The target is a SixA phosphatase family protein from Tessaracoccus.

Target sequence: MRCIFMRHAQAEDFSPTGDHDRRLTARGREQAAAAGELLQPLGVTHAYVSTAARTRETFELLGLNCAVEYLPNLHNTHHDGVLEALLSADTTPSGAALIVGHNPSMHSWAAELAQLSNAAEASDIAASFPTAALAAFNLPGATWESFLAGSLPQDVQLEYVRLR

Starting binder sequence: MTAAEYLQEDREARERYERGARKVAAKLPPEGESPEELAARREELVEAILAFARRRQRPARRRHIEEVLRADPDNEEYRAARAEFEREFG

Modelled complex:
Amino acid sequence: MRCIFMRHAQAEDFSPTGDHDRRLTARGREQAAAAGELLQPLGVTHAYVSTAARTRETFELLGLNCAVEYLPNLHNTHHDGVLEALLSADTTPSGAALIVGHNPSMHSWAAELAQLSNAAEASDIAASFPTAALAAFNLPGATWESFLAGSLPQDVQLEYVRLR
Amino acid sequence: MTAAEYLQEDREARERYERGARKVAAKLPPEGESPEELAARREELVEAILAFARRRQRPARRRHIEEVLRADPDNEEYRAARAEFEREFG
Repeated sequence: MRCIFMRHAQAEDFSPTGDHDRRLTARGREQAAAAGELLQPLGVTHAYVSTAARTRETFELLGLNCAVEYLPNLHNTHHDGVLEALLSADTTPSGAALIVGHNPSMHSWAAELAQLSNAAEASDIAASFPTAALAAFNLPGATWESFLAGSLPQDVQLEYVRLR
Repeated sequence: MTAAEYLQEDREARERYERGARKVAAKLPPEGESPEELAARREELVEAILAFARRRQRPARRRHIEEVLRADPDNEEYRAARAEFEREFG
């Protein structure tokens, strides 16, 4: 199984209609389009995207041809709501899963999996996970169900990372 | 936030995780086993998901229990919650 954790691209600092409505900057849109090119060969079949405007806009600009679910619980940043959100999803990925969300949760998941992989990049991921950062992991022999149960293989692999 | 508000949010979160875990387990495909074996495999998956969810919430739950008991040391429900937490995570 492959899973990819991605933080939304650069967003404006405020929106007159509230935080949930903050949109991407021009640079953020460029970041998202560039990230989309890197994601094309990774075989994403399903995306799980926070309902915030900035995460929706990031995903749209990736230009991926995959199933998408918009999950409000991916918006929670003060505690790890990612597992709760993914458990609420209606779909099961048949290939690579993409999660587009917010820090600190995207950072925490990427750093934990990178540490388990013993990849040289693990310390860089632990140090920062900036806007439009993404980390792709291969979980040999894992299913979506075993991933959601925290039953990870011994040979977690960091396949790709972009921190810019 | 009051102790009662914390306990209500905790119960609601546990209910959401339970529903989510059962939703995932219901989709677990048969592998040619009996209906009883499939049901057992689905229940094992529910238990594994919920155990994982509890581990991921451990730091926040410890902080929450400590905050409530600092503000209200006589809270019997949270004294019981602390004892349960210590048995599970020691």

All structures and outcomes below are a structural model's predictions, unverified by experiment.

## Step 1: Pro30 and Phe52

Serine in place of Pro30, with leucine in place of Phe52, compromised predicted affinity for the target. Loop position 30 made no lasting contact either way. Phe52, on the binder's second helix, had nestled against the target's Leu83, Trp109, Leu148, Ala149 and Gly150. Leucine lost Trp109 and Leu148, suggesting that it was too small for this hydrophobic patch. The starting design remained the current lead.

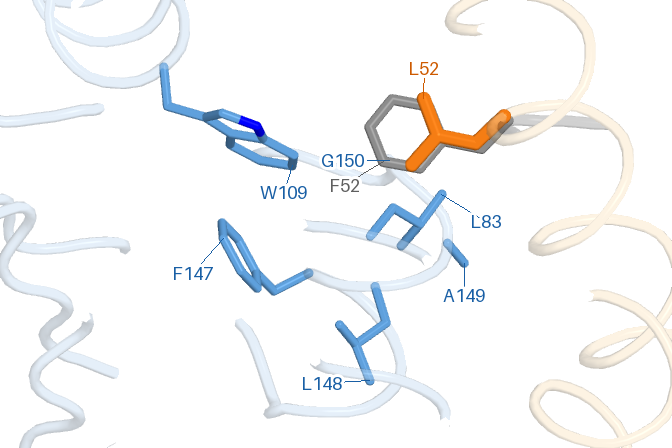
Leucine in place of Phe52 near target Leu83, Trp109 and Leu148, with the old side chain gray, the new one orange and target residues blue. Each close-up shows one of several predicted models, with close polar atoms joined by dashes; the description keeps to bonds found in a majority of the models.

## Step 2: Arg16 and Val24

For tyrosine in place of Arg16 and threonine in place of Val24, both on the first helix, predicted binding was much lower. Tyrosine hydrogen-bonded to the target's Asn73 but could not reproduce arginine's salt bridge with Glu84. Threonine only grazed the target's Leu87 and Leu148, where valine had packed, perhaps because a hydroxyl suits leucines poorly.

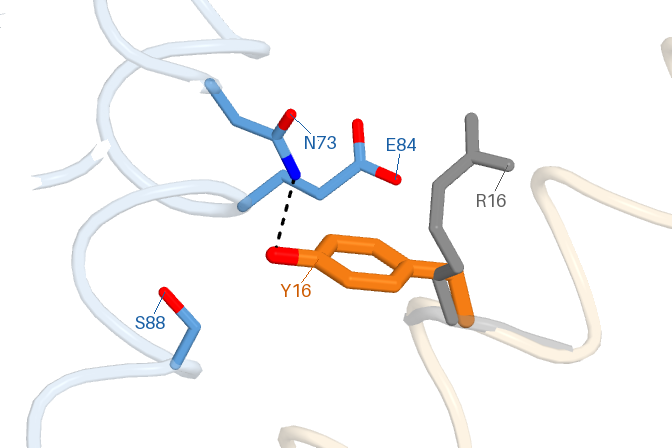
Tyrosine in place of Arg16, with target Asn73 and Glu84.

## Step 3: Ala48 and Ile49

With valine in place of Ala48 and arginine in place of Ile49, the binder was predicted to bind far more weakly than the current lead. The model could not place it reliably. Ile49 had rested on the target's Leu87 and Ala149, a nonpolar setting where a charge would probably be costly. Valine also added bulk where Ala48 had brushed Ala149.

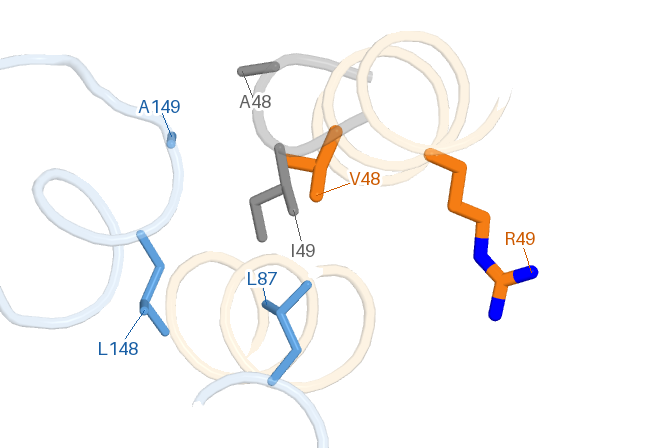
Valine in place of Ala48 and arginine in place of Ile49, overlaid on the earlier pose near target Leu87 and Ala149.

## Step 4: Tyr17 and Ala53

Modeling suggested that, given phenylalanine in place of Tyr17 and methionine in place of Ala53, the binder lost affinity. Tyr17 had lain across the target's Leu83, Glu84 and Leu87, whereas phenylalanine kept only Glu84. Methionine packed against Leu83, which alanine had scarcely reached, but the binder's Phe52 lost the target's Trp109 and Leu148. The longer side chain may have displaced its aromatic neighbors.

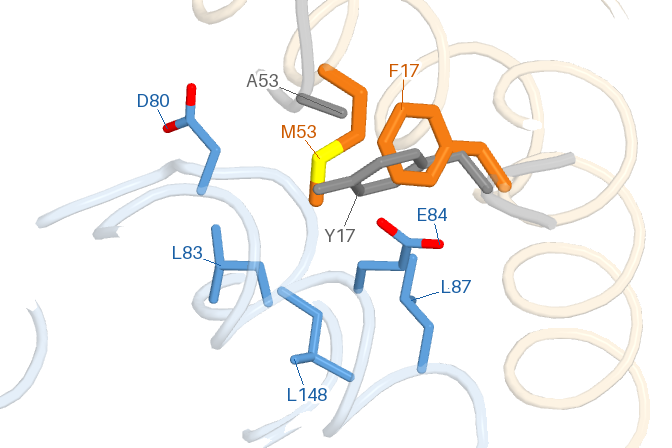
Phenylalanine in place of Tyr17 and methionine in place of Ala53, with target Leu83, Glu84 and Leu87.

## Step 5: Val24 and Phe52

Isoleucine in place of Val24, with glutamate in place of Phe52, severely compromised predicted affinity. No dependable pose emerged. Isoleucine was a conservative replacement, so the likelier cause was glutamate, which substituted a charge for the ring covering the target's hydrophobic patch.

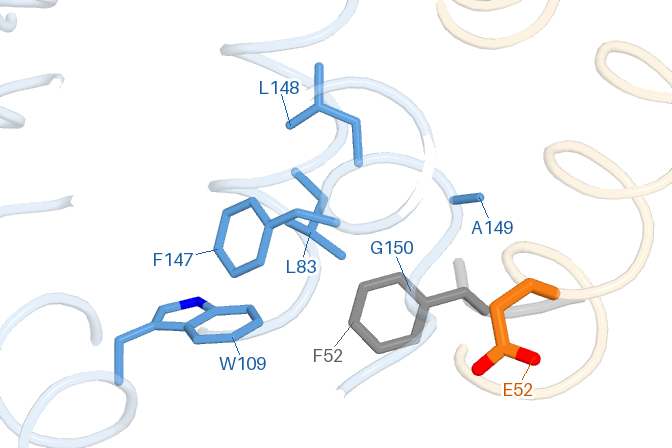
Glutamate in place of Phe52, with target Leu83, Trp109 and Leu148.

## Step 6: Leu28 and Ala53

For asparagine in place of Leu28 and leucine in place of Ala53, computed binding was much lower. The binder's placement became uncertain. Leu28, in the loop after the first helix, had leaned on the target's Glu145, and polar asparagine may have packed less well. As in step 4, enlarging position 53 could have crowded the target's Leu83.

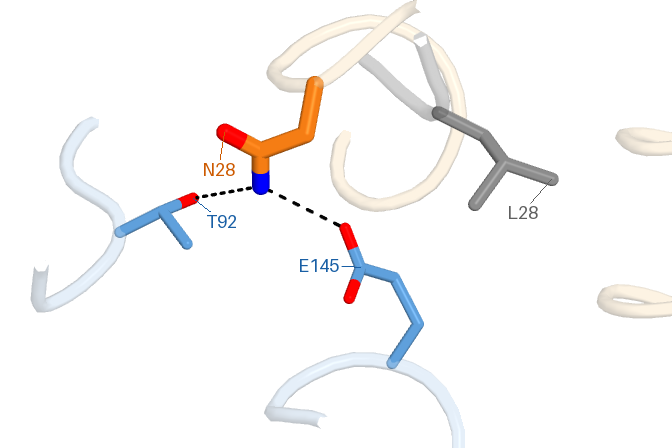
Asparagine in place of Leu28, with target Thr92 and Glu145.

## Step 7: Leu45 and Arg56

Carrying alanine in place of Leu45 and valine in place of Arg56, the binder was expected to bind far more weakly than the current lead. Alanine preserved leucine's contact with the target's Glu145. Arg56 had formed salt bridges with the target's Asp80 and Glu112 while lying against Trp109. Short, neutral valine merely touched Asp80, so the lost charge and reach probably mattered most.

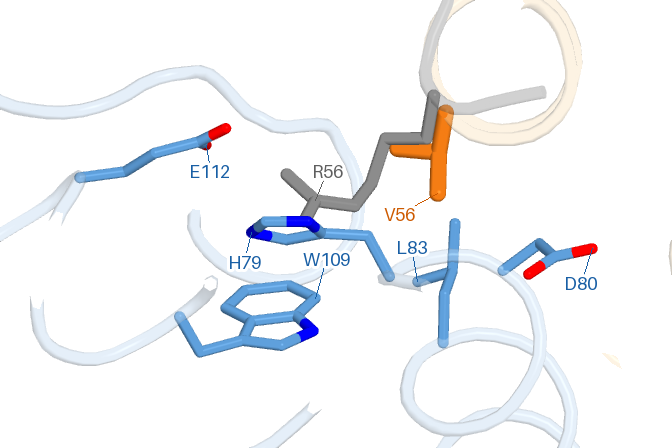
Valine in place of Arg56, with target Asp80, Trp109 and Glu112.

## Step 8: Ala48 and Pro59

Modeling suggested that, with glycine in place of Ala48 and alanine in place of Pro59, the binder gained affinity. Local contacts did not explain this: position 48 still only skimmed the target's Ala149, and position 59 had no stable partner. Elsewhere, the binder's Met1 and Tyr6 reached the target's His78, with Tyr6 hydrogen-bonding to its backbone. Proline disrupts helices, so its removal may have let the second helix settle, although neither replacement was tested alone. This design became the current lead.

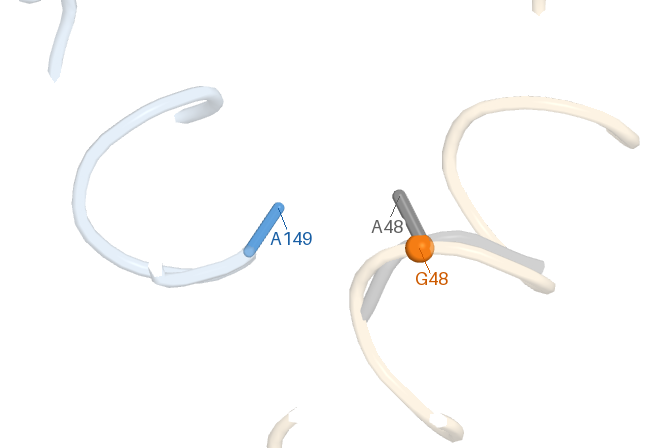
Glycine in place of Ala48, with target Ala149.

## Step 9: Met1 and Gly20

Threonine in place of Met1, with valine in place of Gly20, reduced predicted affinity. Threonine gave up methionine's contact with the target's His78. Valine packed against the target's Leu87 and Ser88, where glycine had hardly made contact. However, the binder's Lys23 lost its hydrogen bond to Ser88, and its Val24 left Leu148. Despite new hydrogen bonds elsewhere, the extra bulk may have nudged the first helix away.

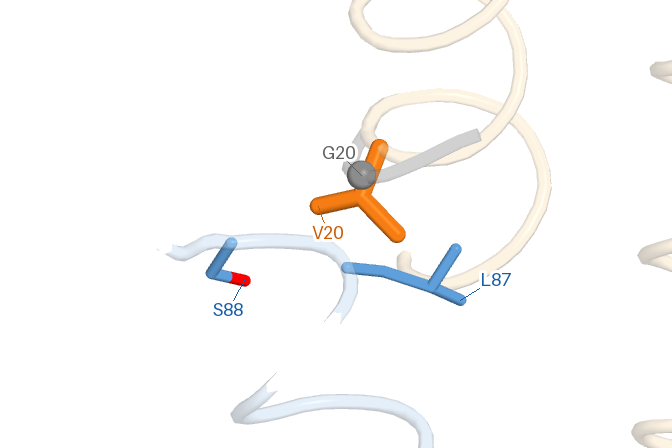
Valine in place of Gly20, with target Leu87 and Ser88.

## Step 10: Lys23 and Ala80

For arginine in place of Lys23 and arginine in place of Ala80, predicted binding was higher. Lys23 had formed a salt bridge with the target's Asp90 and a hydrogen bond to the Ser88 backbone. Arginine kept both and added the backbones of Leu87 and Ala89, as its broad guanidinium group allows. Position 80, on the binder's third helix, stayed off the interface. The binder's Arg56 and Arg63 also picked up the target's Ser108 and Pro104, respectively. Both replacements passed into the current lead, though their contributions were not separated.

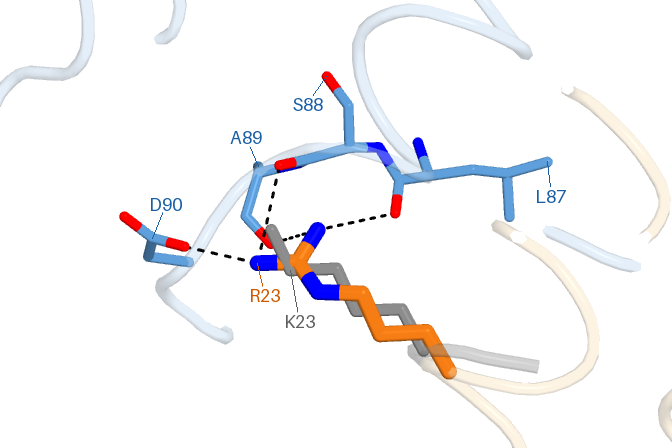
Arginine in place of Lys23, with target Leu87, Ser88, Ala89 and Asp90.

## Step 11: Tyr6 and Leu45

With threonine in place of Tyr6 and aspartate in place of Leu45, the binder was predicted to bind much more weakly than the current lead. Threonine lost tyrosine's hold on the target's His78 and His79. Aspartate lost leucine's contact with the target's Glu145, plausibly through charge repulsion. The pose shifted, and the salt bridge from binder Arg16 to target Glu84 broke.

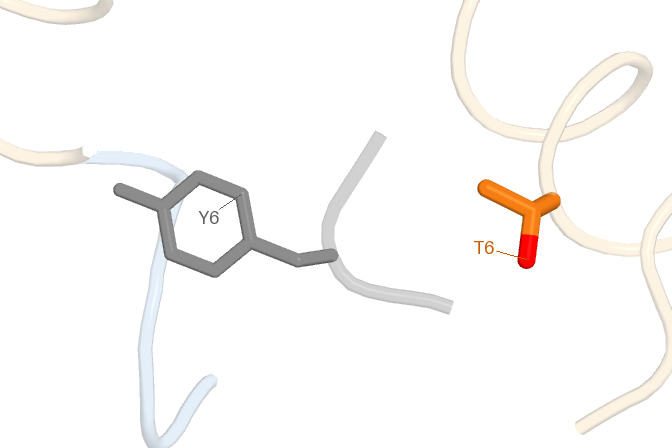
Threonine in place of Tyr6, with the old binder overlaid on the new pose and no target residue near enough to draw.

## Step 12: Ala3 and Arg23

Modeling suggested that, given phenylalanine in place of Ala3 and lysine in place of Arg23, the binder roughly retained its affinity. Position 3 engaged the target in neither form. Lysine lost the hydrogen bonds to the target's Leu87 and Ala89 but kept its links to Ser88 and Asp90. Arginine's extra bonds therefore seemed dispensable, a caution against crediting them for step 10. The current lead was unchanged.

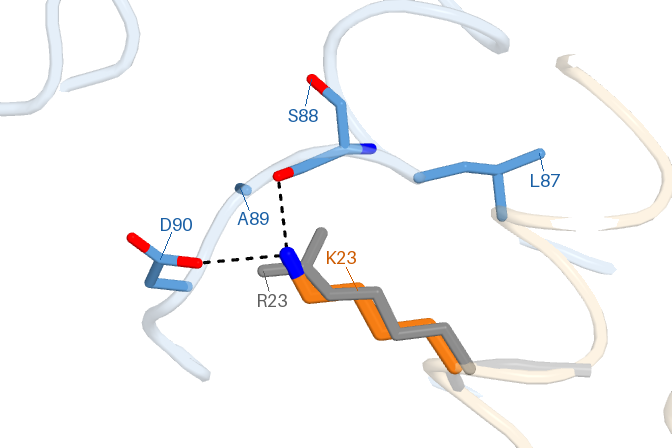
Lysine in place of Arg23, with target Ser88 and Asp90.

## Step 13: Arg23 and Ile49

Methionine in place of Arg23, with tyrosine in place of Ile49, sharply compromised predicted affinity. The model found no convincing arrangement. Methionine could not form a salt bridge with the target's Asp90, and tyrosine may have been too large for isoleucine's space against the target's Leu87 and Ala149.

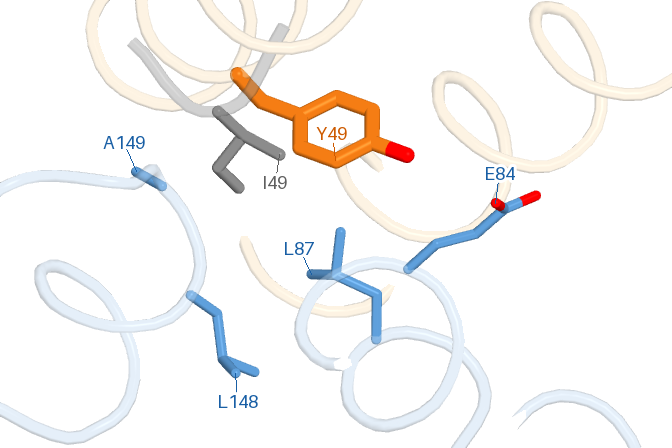
Tyrosine in place of Ile49, with target Leu87, Leu148 and Ala149.

## Step 14: Ala21 and Phe52

For leucine in place of Ala21 and histidine in place of Phe52, modeled binding was far lower. The pose was too uncertain to interpret. Leucine may have crowded the target's Leu87, which Ala21 had lightly touched. Histidine, though aromatic, is smaller and more polar than phenylalanine, and probably suited the hydrophobic patch less well.

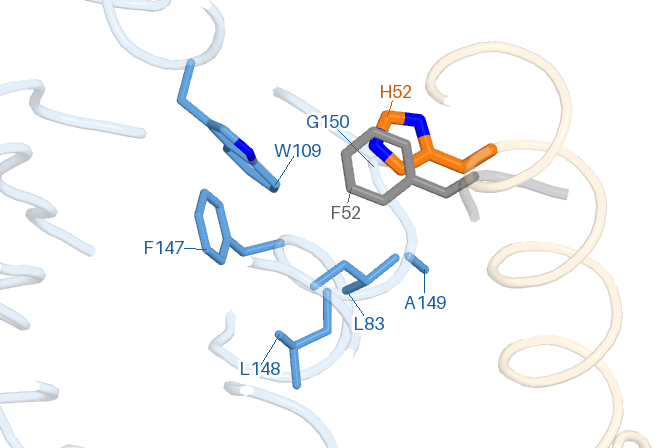
Histidine in place of Phe52, overlaid on the earlier pose near target Leu83, Trp109 and Leu148.

## Step 15: Ala13 and Lys27

Bearing asparagine in place of Ala13 and leucine in place of Lys27, the binder was expected to bind much more weakly than the current lead. Asparagine, like alanine, only grazed the target's Glu84, and it also brushed Asn76 and His79. Leucine lost lysine's hydrogen bond to the target's Asp90 backbone. The binder's Arg23 and Leu28 lost contacts too, suggesting that this end of the interface had loosened.

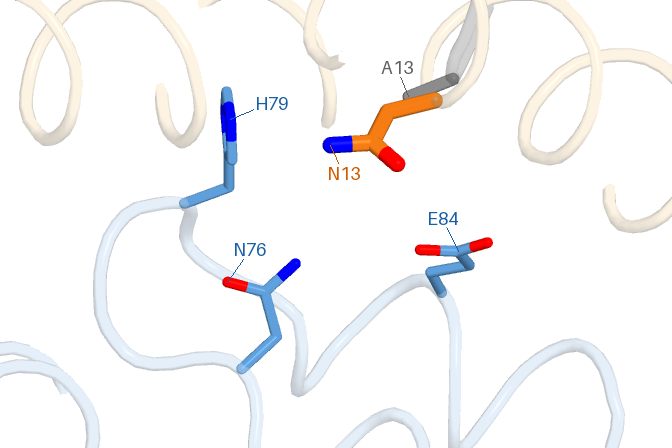
Asparagine in place of Ala13, with target Asn76, His79 and Glu84.

## Step 16: Lys27 and Arg63

Modeling suggested that, with histidine in place of Lys27 and lysine in place of Arg63, the binder lost affinity. Histidine, perhaps too short, missed the target's Asp90 backbone. Lysine preserved the charge at position 63 but not the packing against the target's Pro104, which may have needed arginine's flat end.

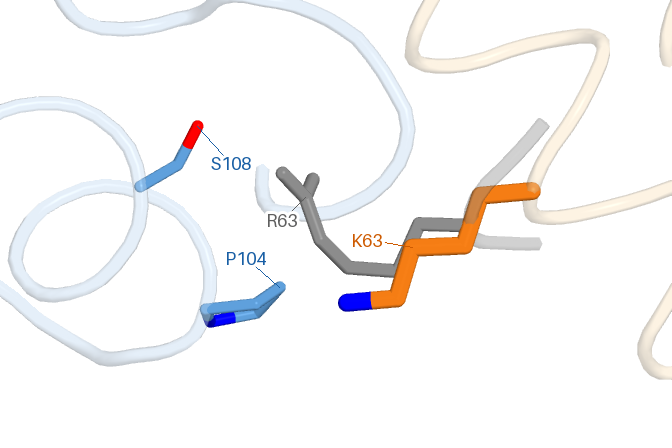
Lysine in place of Arg63, with target Pro104 and Ser108.

## Step 17: Arg23 and His64

Lysine in place of Arg23, with phenylalanine in place of His64, lowered predicted affinity. Lysine behaved as in step 12, where it had been tolerated, so position 64 was the likelier cause. Phenylalanine lost histidine's contact with the target's His78, and the binder's nearby Ala60 and Arg63 lost the target's Asp80 and Pro104.

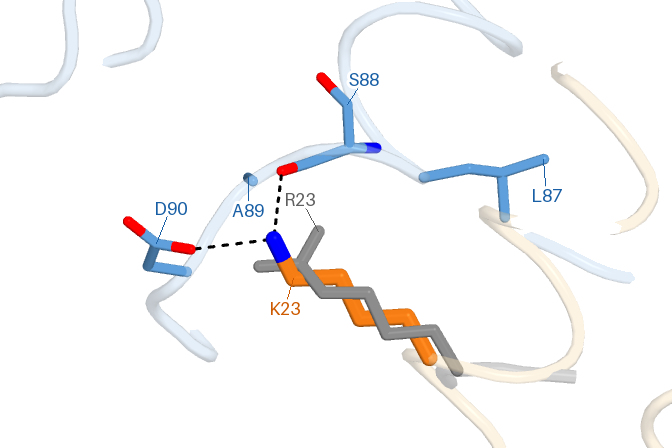
Lysine in place of Arg23, with target Leu87, Ser88, Ala89 and Asp90.

## The resulting design

The best design overall came from step 10. It carried Arg23, Gly48, Ala59 and Arg80, and had a confidently modeled interface and better predicted binding than the start.

Final binder sequence: MTAAEYLQEDREARERYERGARRVAAKLPPEGESPEELAARREELVEGILAFARRRQRAARRRHIEEVLRADPDNEEYRRARAEFEREFG

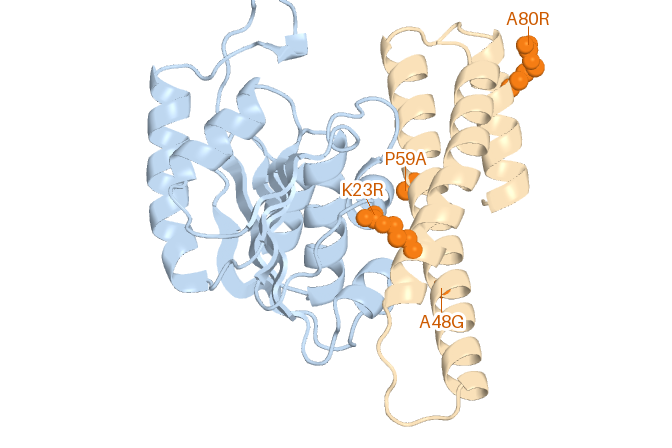
The final complex, with the target pale blue, the binder pale orange and side chains that differ from the start as orange spheres.

## What the predictions favor

Because replacements came in pairs, these preferences are inferences. The predictions favor a snug, largely nonpolar center, with the binder's Phe52, Ile49, Val24 and Tyr17 covering the target's Leu83, Leu87, Trp109, Leu148 and Ala149.

Around it, they favor long, positive binder side chains: Arg16 for target Glu84, Arg56 for Asp80 and Glu112, arginine or lysine at 23 for Asp90, and Lys27 for the Asp90 backbone. At the edges, the binder's Tyr6 and His64 suit target His78, Arg63 suits Pro104, and leucines 28 and 45 suit Glu145.

They disfavor charged or polar replacements in the center, an acidic residue facing the target's Glu145, and added bulk at binder positions 20, 21, 48 and 53, where small side chains appear to let the helices sit close to the target.